Designing a minibinder against a GNAT acetyltransferase

How can a small protein settle on a surface where charges, exposed backbone and aromatic rings lie side by side? Polar groups need partners to replace the water they give up, while nonpolar patches need a close fit. That is the problem posed by this site on an acetyltransferase (GNAT) family protein from Neolewinella agarilytica. All structures and binding changes here are computed, not measured in the lab.

Target sequence: MVVEKYNTINKIAAFPVEGFKALQQESQLEGYRFLLRLEKDWLNGTNTFSAAGEGLYEVRAQGELVAIGGINTDPYGASAADGRLRRFYVKEAYRRKGVGKMLVDFILQQHAANFERVSLYTGELAAGAFYVRCGFEKVLGEEKVSHRIELNS

Starting binder, 89 residues: MSEKEKNMSPESRKAARKLERYQKKVLRKVEKYEKKGKGTMTKKKAEKYVKKLNKLQDKVEELLDKDPGIAAIPPDGLWRRLQKIIDSQ

Modelled complex:
Amino acid sequence: MVVEKYNTINKIAAFPVEGFKALQQESQLEGYRFLLRLEKDWLNGTNTFSAAGEGLYEVRAQGELVAIGGINTDPYGASAADGRLRRFYVKEAYRRKGVGKMLVDFILQQHAANFERVSLYTGELAAGAFYVRCGFEKVLGEEKVSHRIELNS
Amino acid sequence: MSEKEKNMSPESRKAARKLERYQKKVLRKVEKYEKKGKGTMTKKKAEKYVKKLNKLQDKVEELLDKDPGIAAIPPDGLWRRLQKIIDSQ
């Protein structure tokens, strides 16, 4: 009823945001460490998603933080036209409800003028299939890249 | 060899295999606890398992700049099951 109406996407300008600790704790119970790195890198200034073309985004449902994700210039890329999806996590209770795809599609659309291609790494089968549904193609033979999308708009 | 191992340097592949082997070891211990009860794993031992799992996971994530997007729930729920053991004592 109300869930679709309350899903909002906001660019994060100051970190941490309300609800991040709970999201981080959930991710750790799933074995993921990268939200700890997100916080560390923001607070020590090494990655605040603030270079040209970069951004970190939150999704809220009825005020609750339910997903986070961002895009950096790809540090392993050949040029500033290479982007990298970073720090994506969707709260367990909100999975398989379109939140993740909505966020990925939003980021790719918002940043299409900045990047010719966007890469990411996931080793998980279900996450790989999700990104393929978002238009990414599987990449073989690259250590740091499992999937990539070419942006032609 | 899994799809992700085919894309890895020797260093990354070694780290990923070490994590996978340790996950399988700990899973067997957790399954034994769930069948036979508290005498088979202490809180201190479960905390040690979590600490080493986290260290191995950190290494793999660093080497691959791994950033899972939509996370599938980890297959066996290993970290959650260990936390449940810790919290039960």

Each mutant is made from the incumbent, the best binder so far, and compared with it. Edits are carried forward only when a mutant becomes the incumbent.

1. Are asparagine 7 to glycine, glutamate 61 to tyrosine and isoleucine 73 to lysine together expected to enhance or reduce affinity? They are expected to reduce it greatly. In helix 3, binder Glu61 hydrogen-bonds to the backbone of target Arg33 and Phe34 and pairs with Arg37, whereas tyrosine only packs. Gly7 gains a backbone hydrogen bond to target Glu143, and Lys73 a salt bridge to target Glu92. Losing the glutamate may outweigh both, but no edit is isolated.

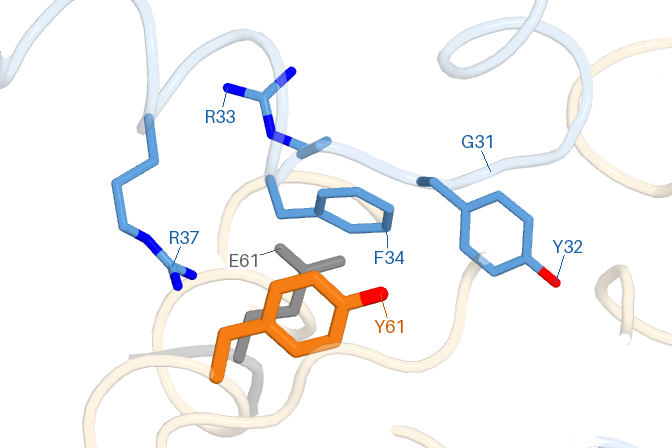
Glutamate 61 to tyrosine beside target Arg33, Phe34 and Arg37, with the old side chain gray, the new orange and the target blue. Each close-up shows one of several predicted models, with close polar atoms joined by dashes; the text goes by what most predictions agree on, which may be fewer bonds.

2. Does glutamate 61 to glutamine strengthen the modelled hold on the target? No, predicted binding gets weaker. Glutamine is similar in size but neutral, and only grazes target Arg33, Phe34 and Arg37. The negative charge seems to secure the lost hydrogen bonds and salt bridge.

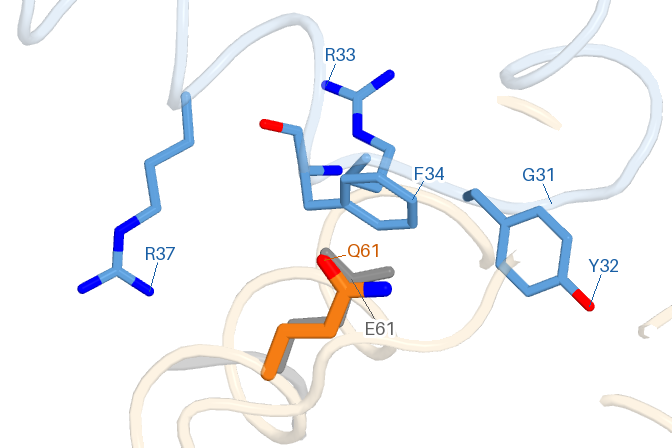
Glutamate 61 to glutamine beside target Arg33, Phe34 and Arg37.

3. Is the alanine 72 to leucine mutant predicted to be a better binder than the incumbent? No, they are on par. Alanine, in the loop after helix 3, skims the target, while leucine rests against target Ala126. This small nonpolar contact apparently adds little.

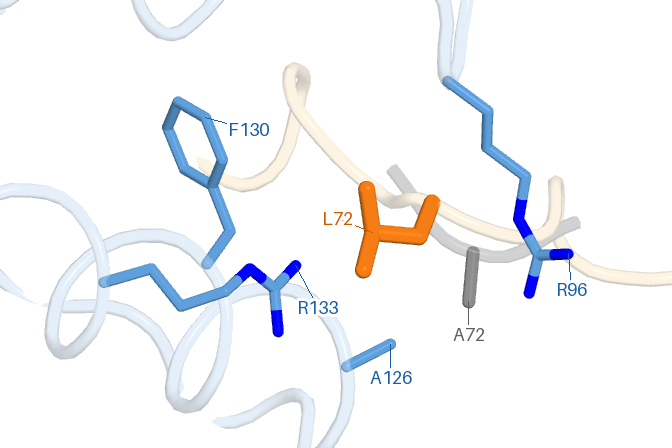
Alanine 72 to leucine near target Ala126 and Phe130, with the old binder laid onto the new pose.

4. Does glutamate 61 to phenylalanine sacrifice predicted binding strength? Yes, a great deal. The ring leans on target Arg37 but replaces neither the salt bridge nor the backbone hydrogen bonds, suggesting that bulk cannot substitute for polar pairing here.

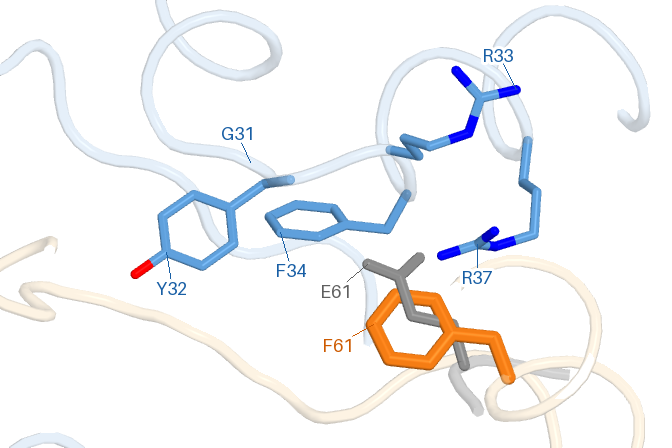
Glutamate 61 to phenylalanine beside target Arg33, Phe34 and Arg37.

5. How does asparagine 54 to arginine affect the modelled bound state? It is strongly destabilised. Asparagine, in helix 3, lies against target Arg33, and arginine brings a like charge to that spot. Binder Asp58 switches its salt bridge from target Arg33 to Arg37. Repulsion is the likely cause.

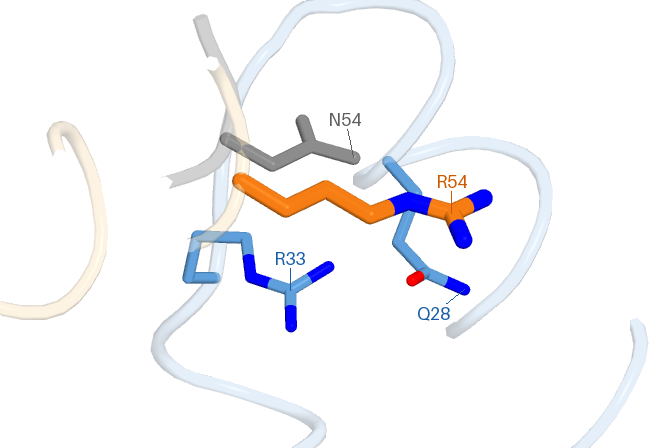
Asparagine 54 to arginine near target Gln28 and Arg33.

6. What would you expect from isoleucine 73 to proline? Expect stronger binding, probably; this mutant becomes the incumbent. Isoleucine only brushes target Arg95, and proline only brushes Glu30 and Arg95, so contacts do not explain the gain. Proline restricts the backbone and may help shape the binder's loop.

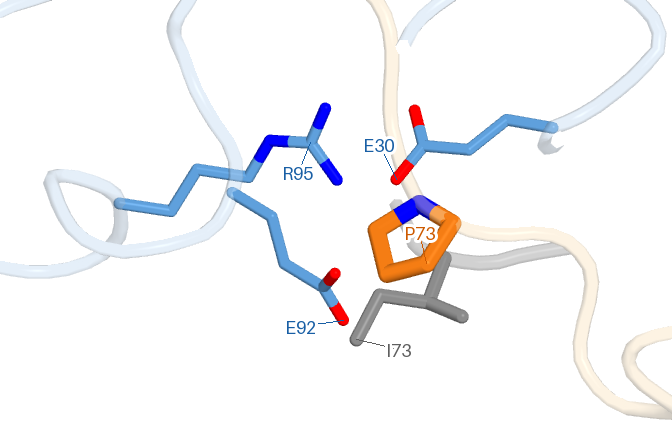
Isoleucine 73 to proline near target Glu30, Glu92 and Arg95.

7. Are glutamine 57 to isoleucine, leucine 64 to lysine and glutamine 83 to methionine expected to enhance or reduce affinity? They are expected to reduce it greatly. Previously, Gln57 hydrogen-bonds to the backbone of target Gly31, Leu64 lies on target Tyr121, and Gln83 meets target Leu29. The mutant cannot be placed reliably on the target, leaving its contacts and the responsible edit unknown.

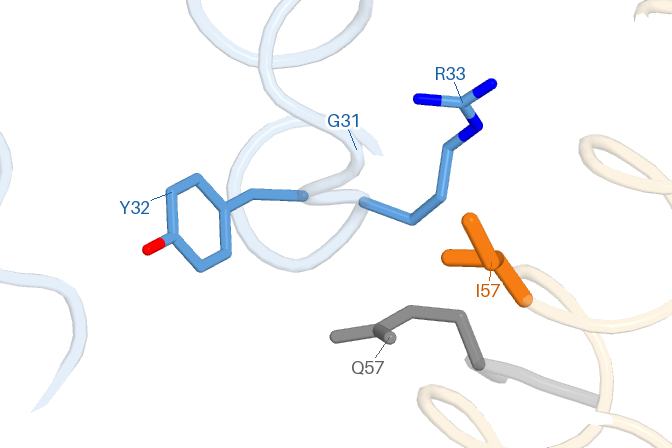
Glutamine 57 to isoleucine near target Gly31, Tyr32 and Arg33.

8. Does lysine 4 to tyrosine strengthen the modelled hold? No, predicted binding stays roughly where it was. In helix 1, lysine scarcely reaches target Tyr121 and Gly123, while tyrosine covers Gly123, Glu124 and Ser146. Binder Glu3 loses its packing against target Leu140, perhaps offsetting this.

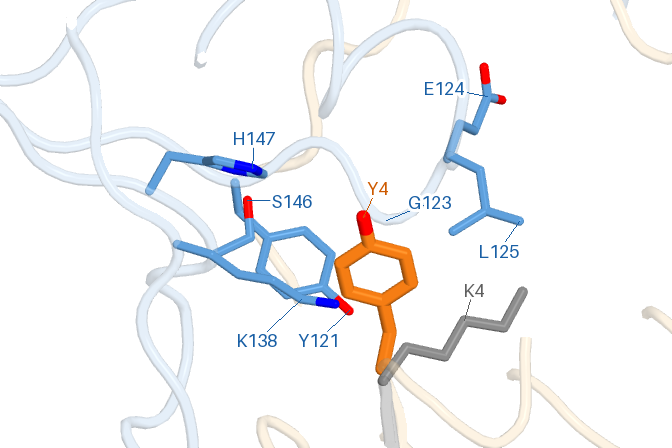
Lysine 4 to tyrosine near target Gly123, Glu124 and Ser146.

9. Do lysine 4 to glutamate, lysine 66 to leucine and isoleucine 70 to valine make a better predicted binder? No, it is level with the incumbent. Glu4 meets target Gly123, and Leu66 finds target Tyr121 where lysine had no lasting partner. The smaller Val70 keeps target Val90 and Phe130 but loses Phe88 and Tyr131. Gains and losses may cancel.

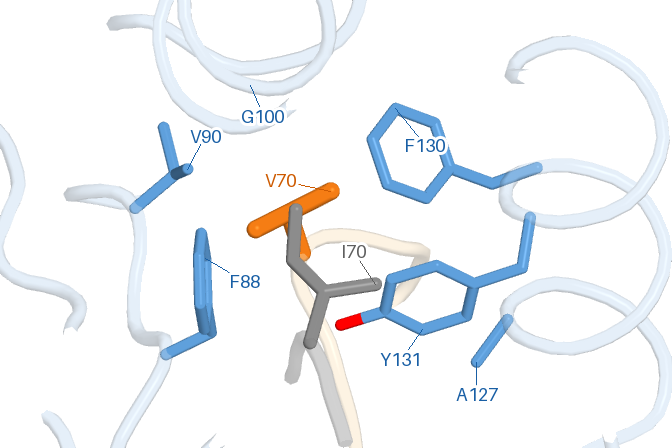
Isoleucine 70 to valine among target Phe88, Val90, Phe130 and Tyr131.

10. Do glutamate 3 to tryptophan, glutamate 61 to tryptophan and glycine 69 to isoleucine sacrifice predicted strength? Yes, heavily. Position 3 loses its salt bridge to target Lys138. Trp61 packs against target Tyr32, Arg33 and Phe34 without glutamate's polar bonds, and Ile69 adds packing with target Phe88 and Tyr131. Earlier mutants make position 61 a suspect, though the others may contribute.

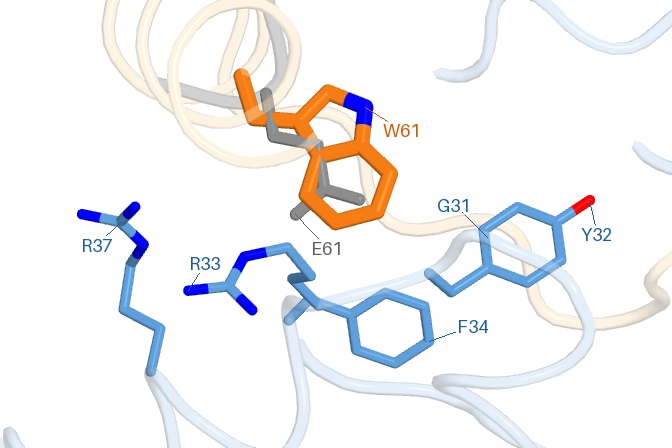
Glutamate 61 to tryptophan beside target Tyr32, Arg33 and Phe34.

11. How do glutamine 57 to asparagine, aspartate 58 to tyrosine and lysine 66 to tryptophan affect the modelled bound state? It is strongly destabilised. The shorter Asn57 keeps the hydrogen bond to target Gly31 but loses its packing, and Tyr58 gives up the salt bridge to target Arg33. Trp66 newly spreads across target Tyr121 to Glu124. The helix 3 losses may dominate, but the edits cannot be separated.

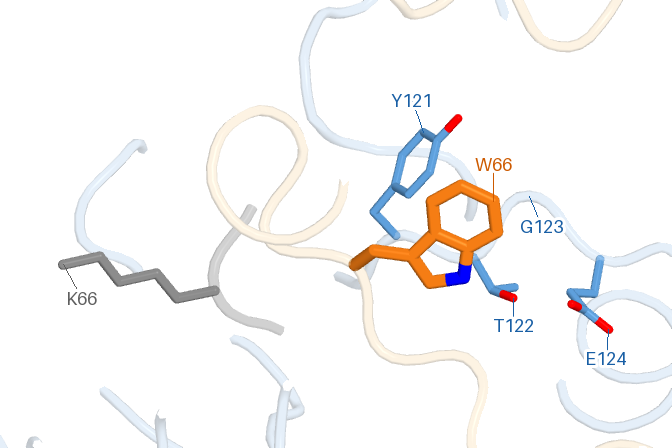
Lysine 66 to tryptophan along target Tyr121 to Glu124, with the old binder laid onto the new pose.

12. What would you expect from lysine 4 to tyrosine, isoleucine 70 to valine and proline 75 to phenylalanine? Stronger binding is predicted, and this mutant becomes the incumbent. Tyr4 settles on target Gly123 and Ser146. Val70 keeps isoleucine's nonpolar partners and adds target Ala127. Phe75 lightly touches target Glu30, Tyr32 and Glu124, where proline had no steady partner. Tyr4 alone made little difference, so the gain may need the loop edits or the combination.

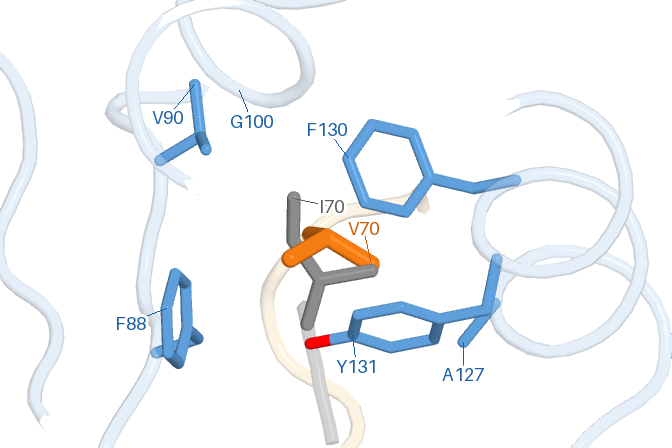
Isoleucine 70 to valine among target Phe88, Val90, Ala127, Phe130 and Tyr131.

13. Is tryptophan 79 to tyrosine expected to enhance or reduce affinity? It is expected to do neither. In helix 4, both rings lie on target Leu29 and Gly31, and tyrosine adds Glu30. A smaller aromatic seems sufficient.

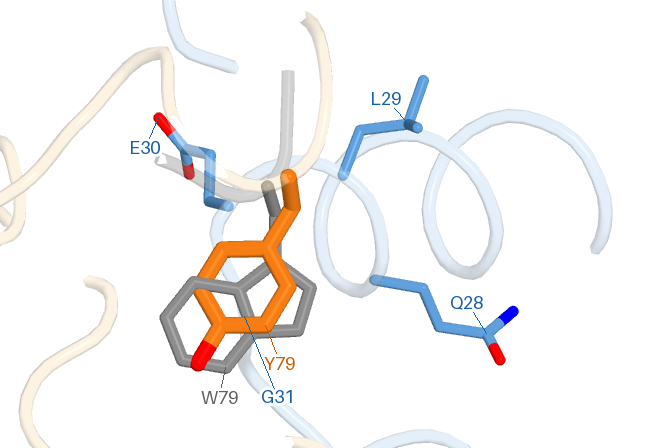
Tryptophan 79 to tyrosine beside target Leu29, Glu30 and Gly31.

14. Does proline 68 to aspartate strengthen the modelled hold? No, predicted binding hardly moves. This loop proline packs against target Tyr32, Phe34, Thr122 and Glu124. Aspartate instead hydrogen-bonds to Thr122, which may compensate for the lost packing and the nearby like charge of Glu124.

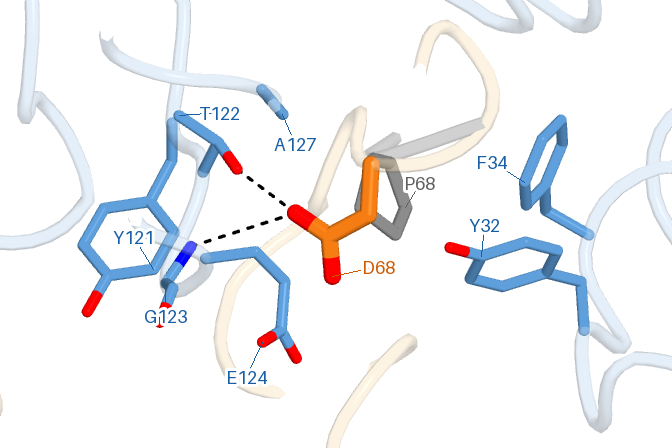
Proline 68 to aspartate near target Tyr32, Phe34, Thr122 and Glu124.

15. Is the lysine 66 to isoleucine mutant predicted to be a better binder? No, the two are on par. The incumbent's lysine now lies on target Tyr121 and pairs with Glu124. Isoleucine keeps only the packing, suggesting that this salt bridge is dispensable.

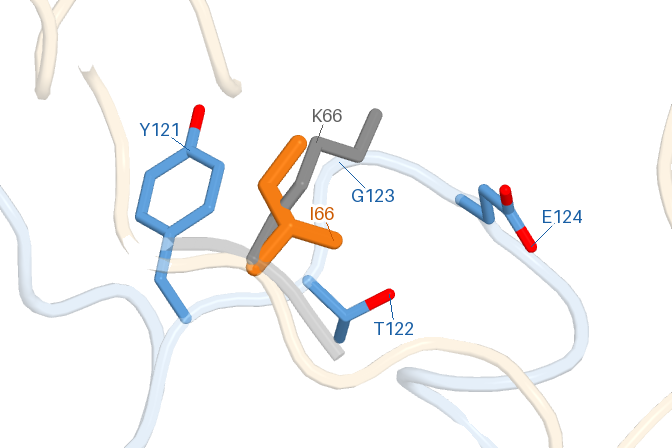
Lysine 66 to isoleucine near target Tyr121 and Glu124.

16. Does valine 70 to proline sacrifice predicted strength? No, strength is preserved. Proline keeps target Val90 and Phe130 and trades Phe88, Ala127 and Tyr131 for Gly100. Binder Gly69 loses its backbone hydrogen bond to target Val90. The pocket seems to accept various compact nonpolar residues.

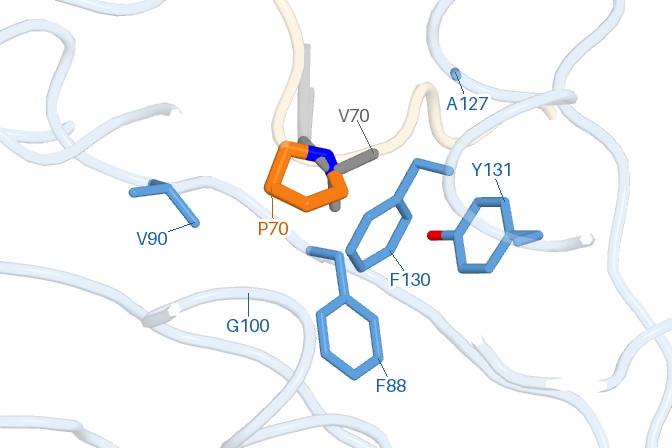
Valine 70 to proline among target Val90, Gly100 and Phe130.

17. How do glycine 69 to proline, valine 70 to proline and tryptophan 79 to phenylalanine affect the modelled bound state? It is strongly destabilised. Pro69 packs against target Glu124 and Ala127 and lacks glycine's backbone hydrogen bond to Val90. Pro70 stays in the pocket, and Phe79 keeps tryptophan's contacts. Pro70 alone was tolerated despite losing that same bond, so adjacent prolines may overconstrain the loop, though this is not isolated.

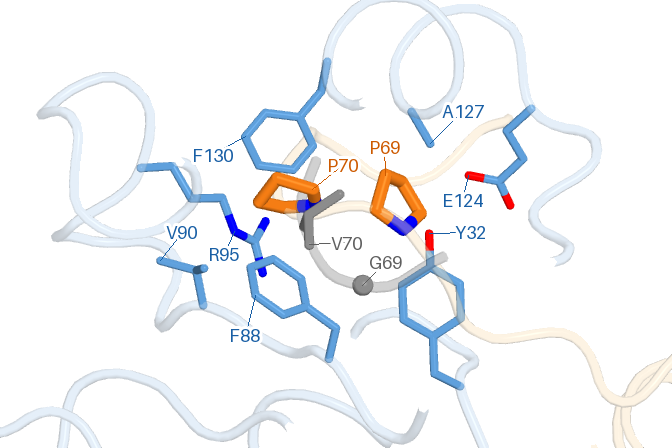
Valine 70 to proline and glycine 69 to proline near target Phe88, Val90, Arg95 and Glu124.

The best design overall is mutant 12, carrying Tyr4, Val70, Pro73 and Phe75. It has a confidently modelled interface and is predicted to bind better than the starting binder.

Its sequence: MSEYEKNMSPESRKAARKLERYQKKVLRKVEKYEKKGKGTMTKKKAEKYVKKLNKLQDKVEELLDKDPGVAAPPFDGLWRRLQKIIDSQ

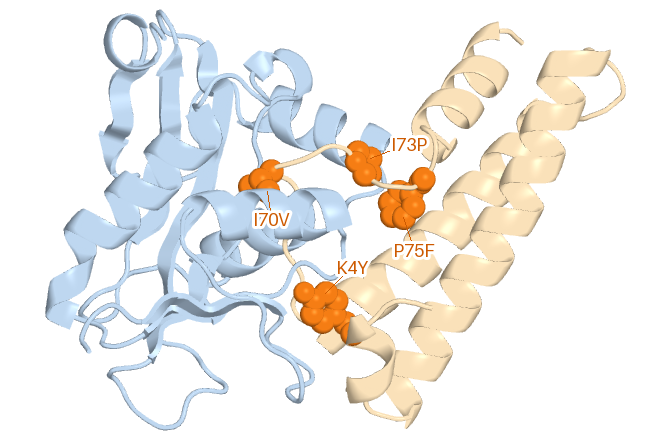
The whole final complex, target pale blue and binder pale orange, with side chains that differ from the start as orange spheres.

What does this target want from a binder? The predictions favor an acidic face on helix 3, above all Glu61 against the backbone of target Arg33 and Phe34, with binder Gln57 and Asp58 best left alone. Binder Asp65 and Asp67 pair with target Arg84, Arg86 and Arg87, although neither was edited. In the loop, the predictions favor a compact nonpolar residue at 70 facing target Val90 and Phe130, proline at 73, and tentatively glycine at 69. Tryptophan or tyrosine at 79 covers target Leu29, while binder positions 4, 66, 68 and 72 tolerate the single edits tried. The predictions argue against neutral or aromatic replacements at 61, positive charge at 54 beside target Arg33 and, less certainly, paired prolines at 69 and 70.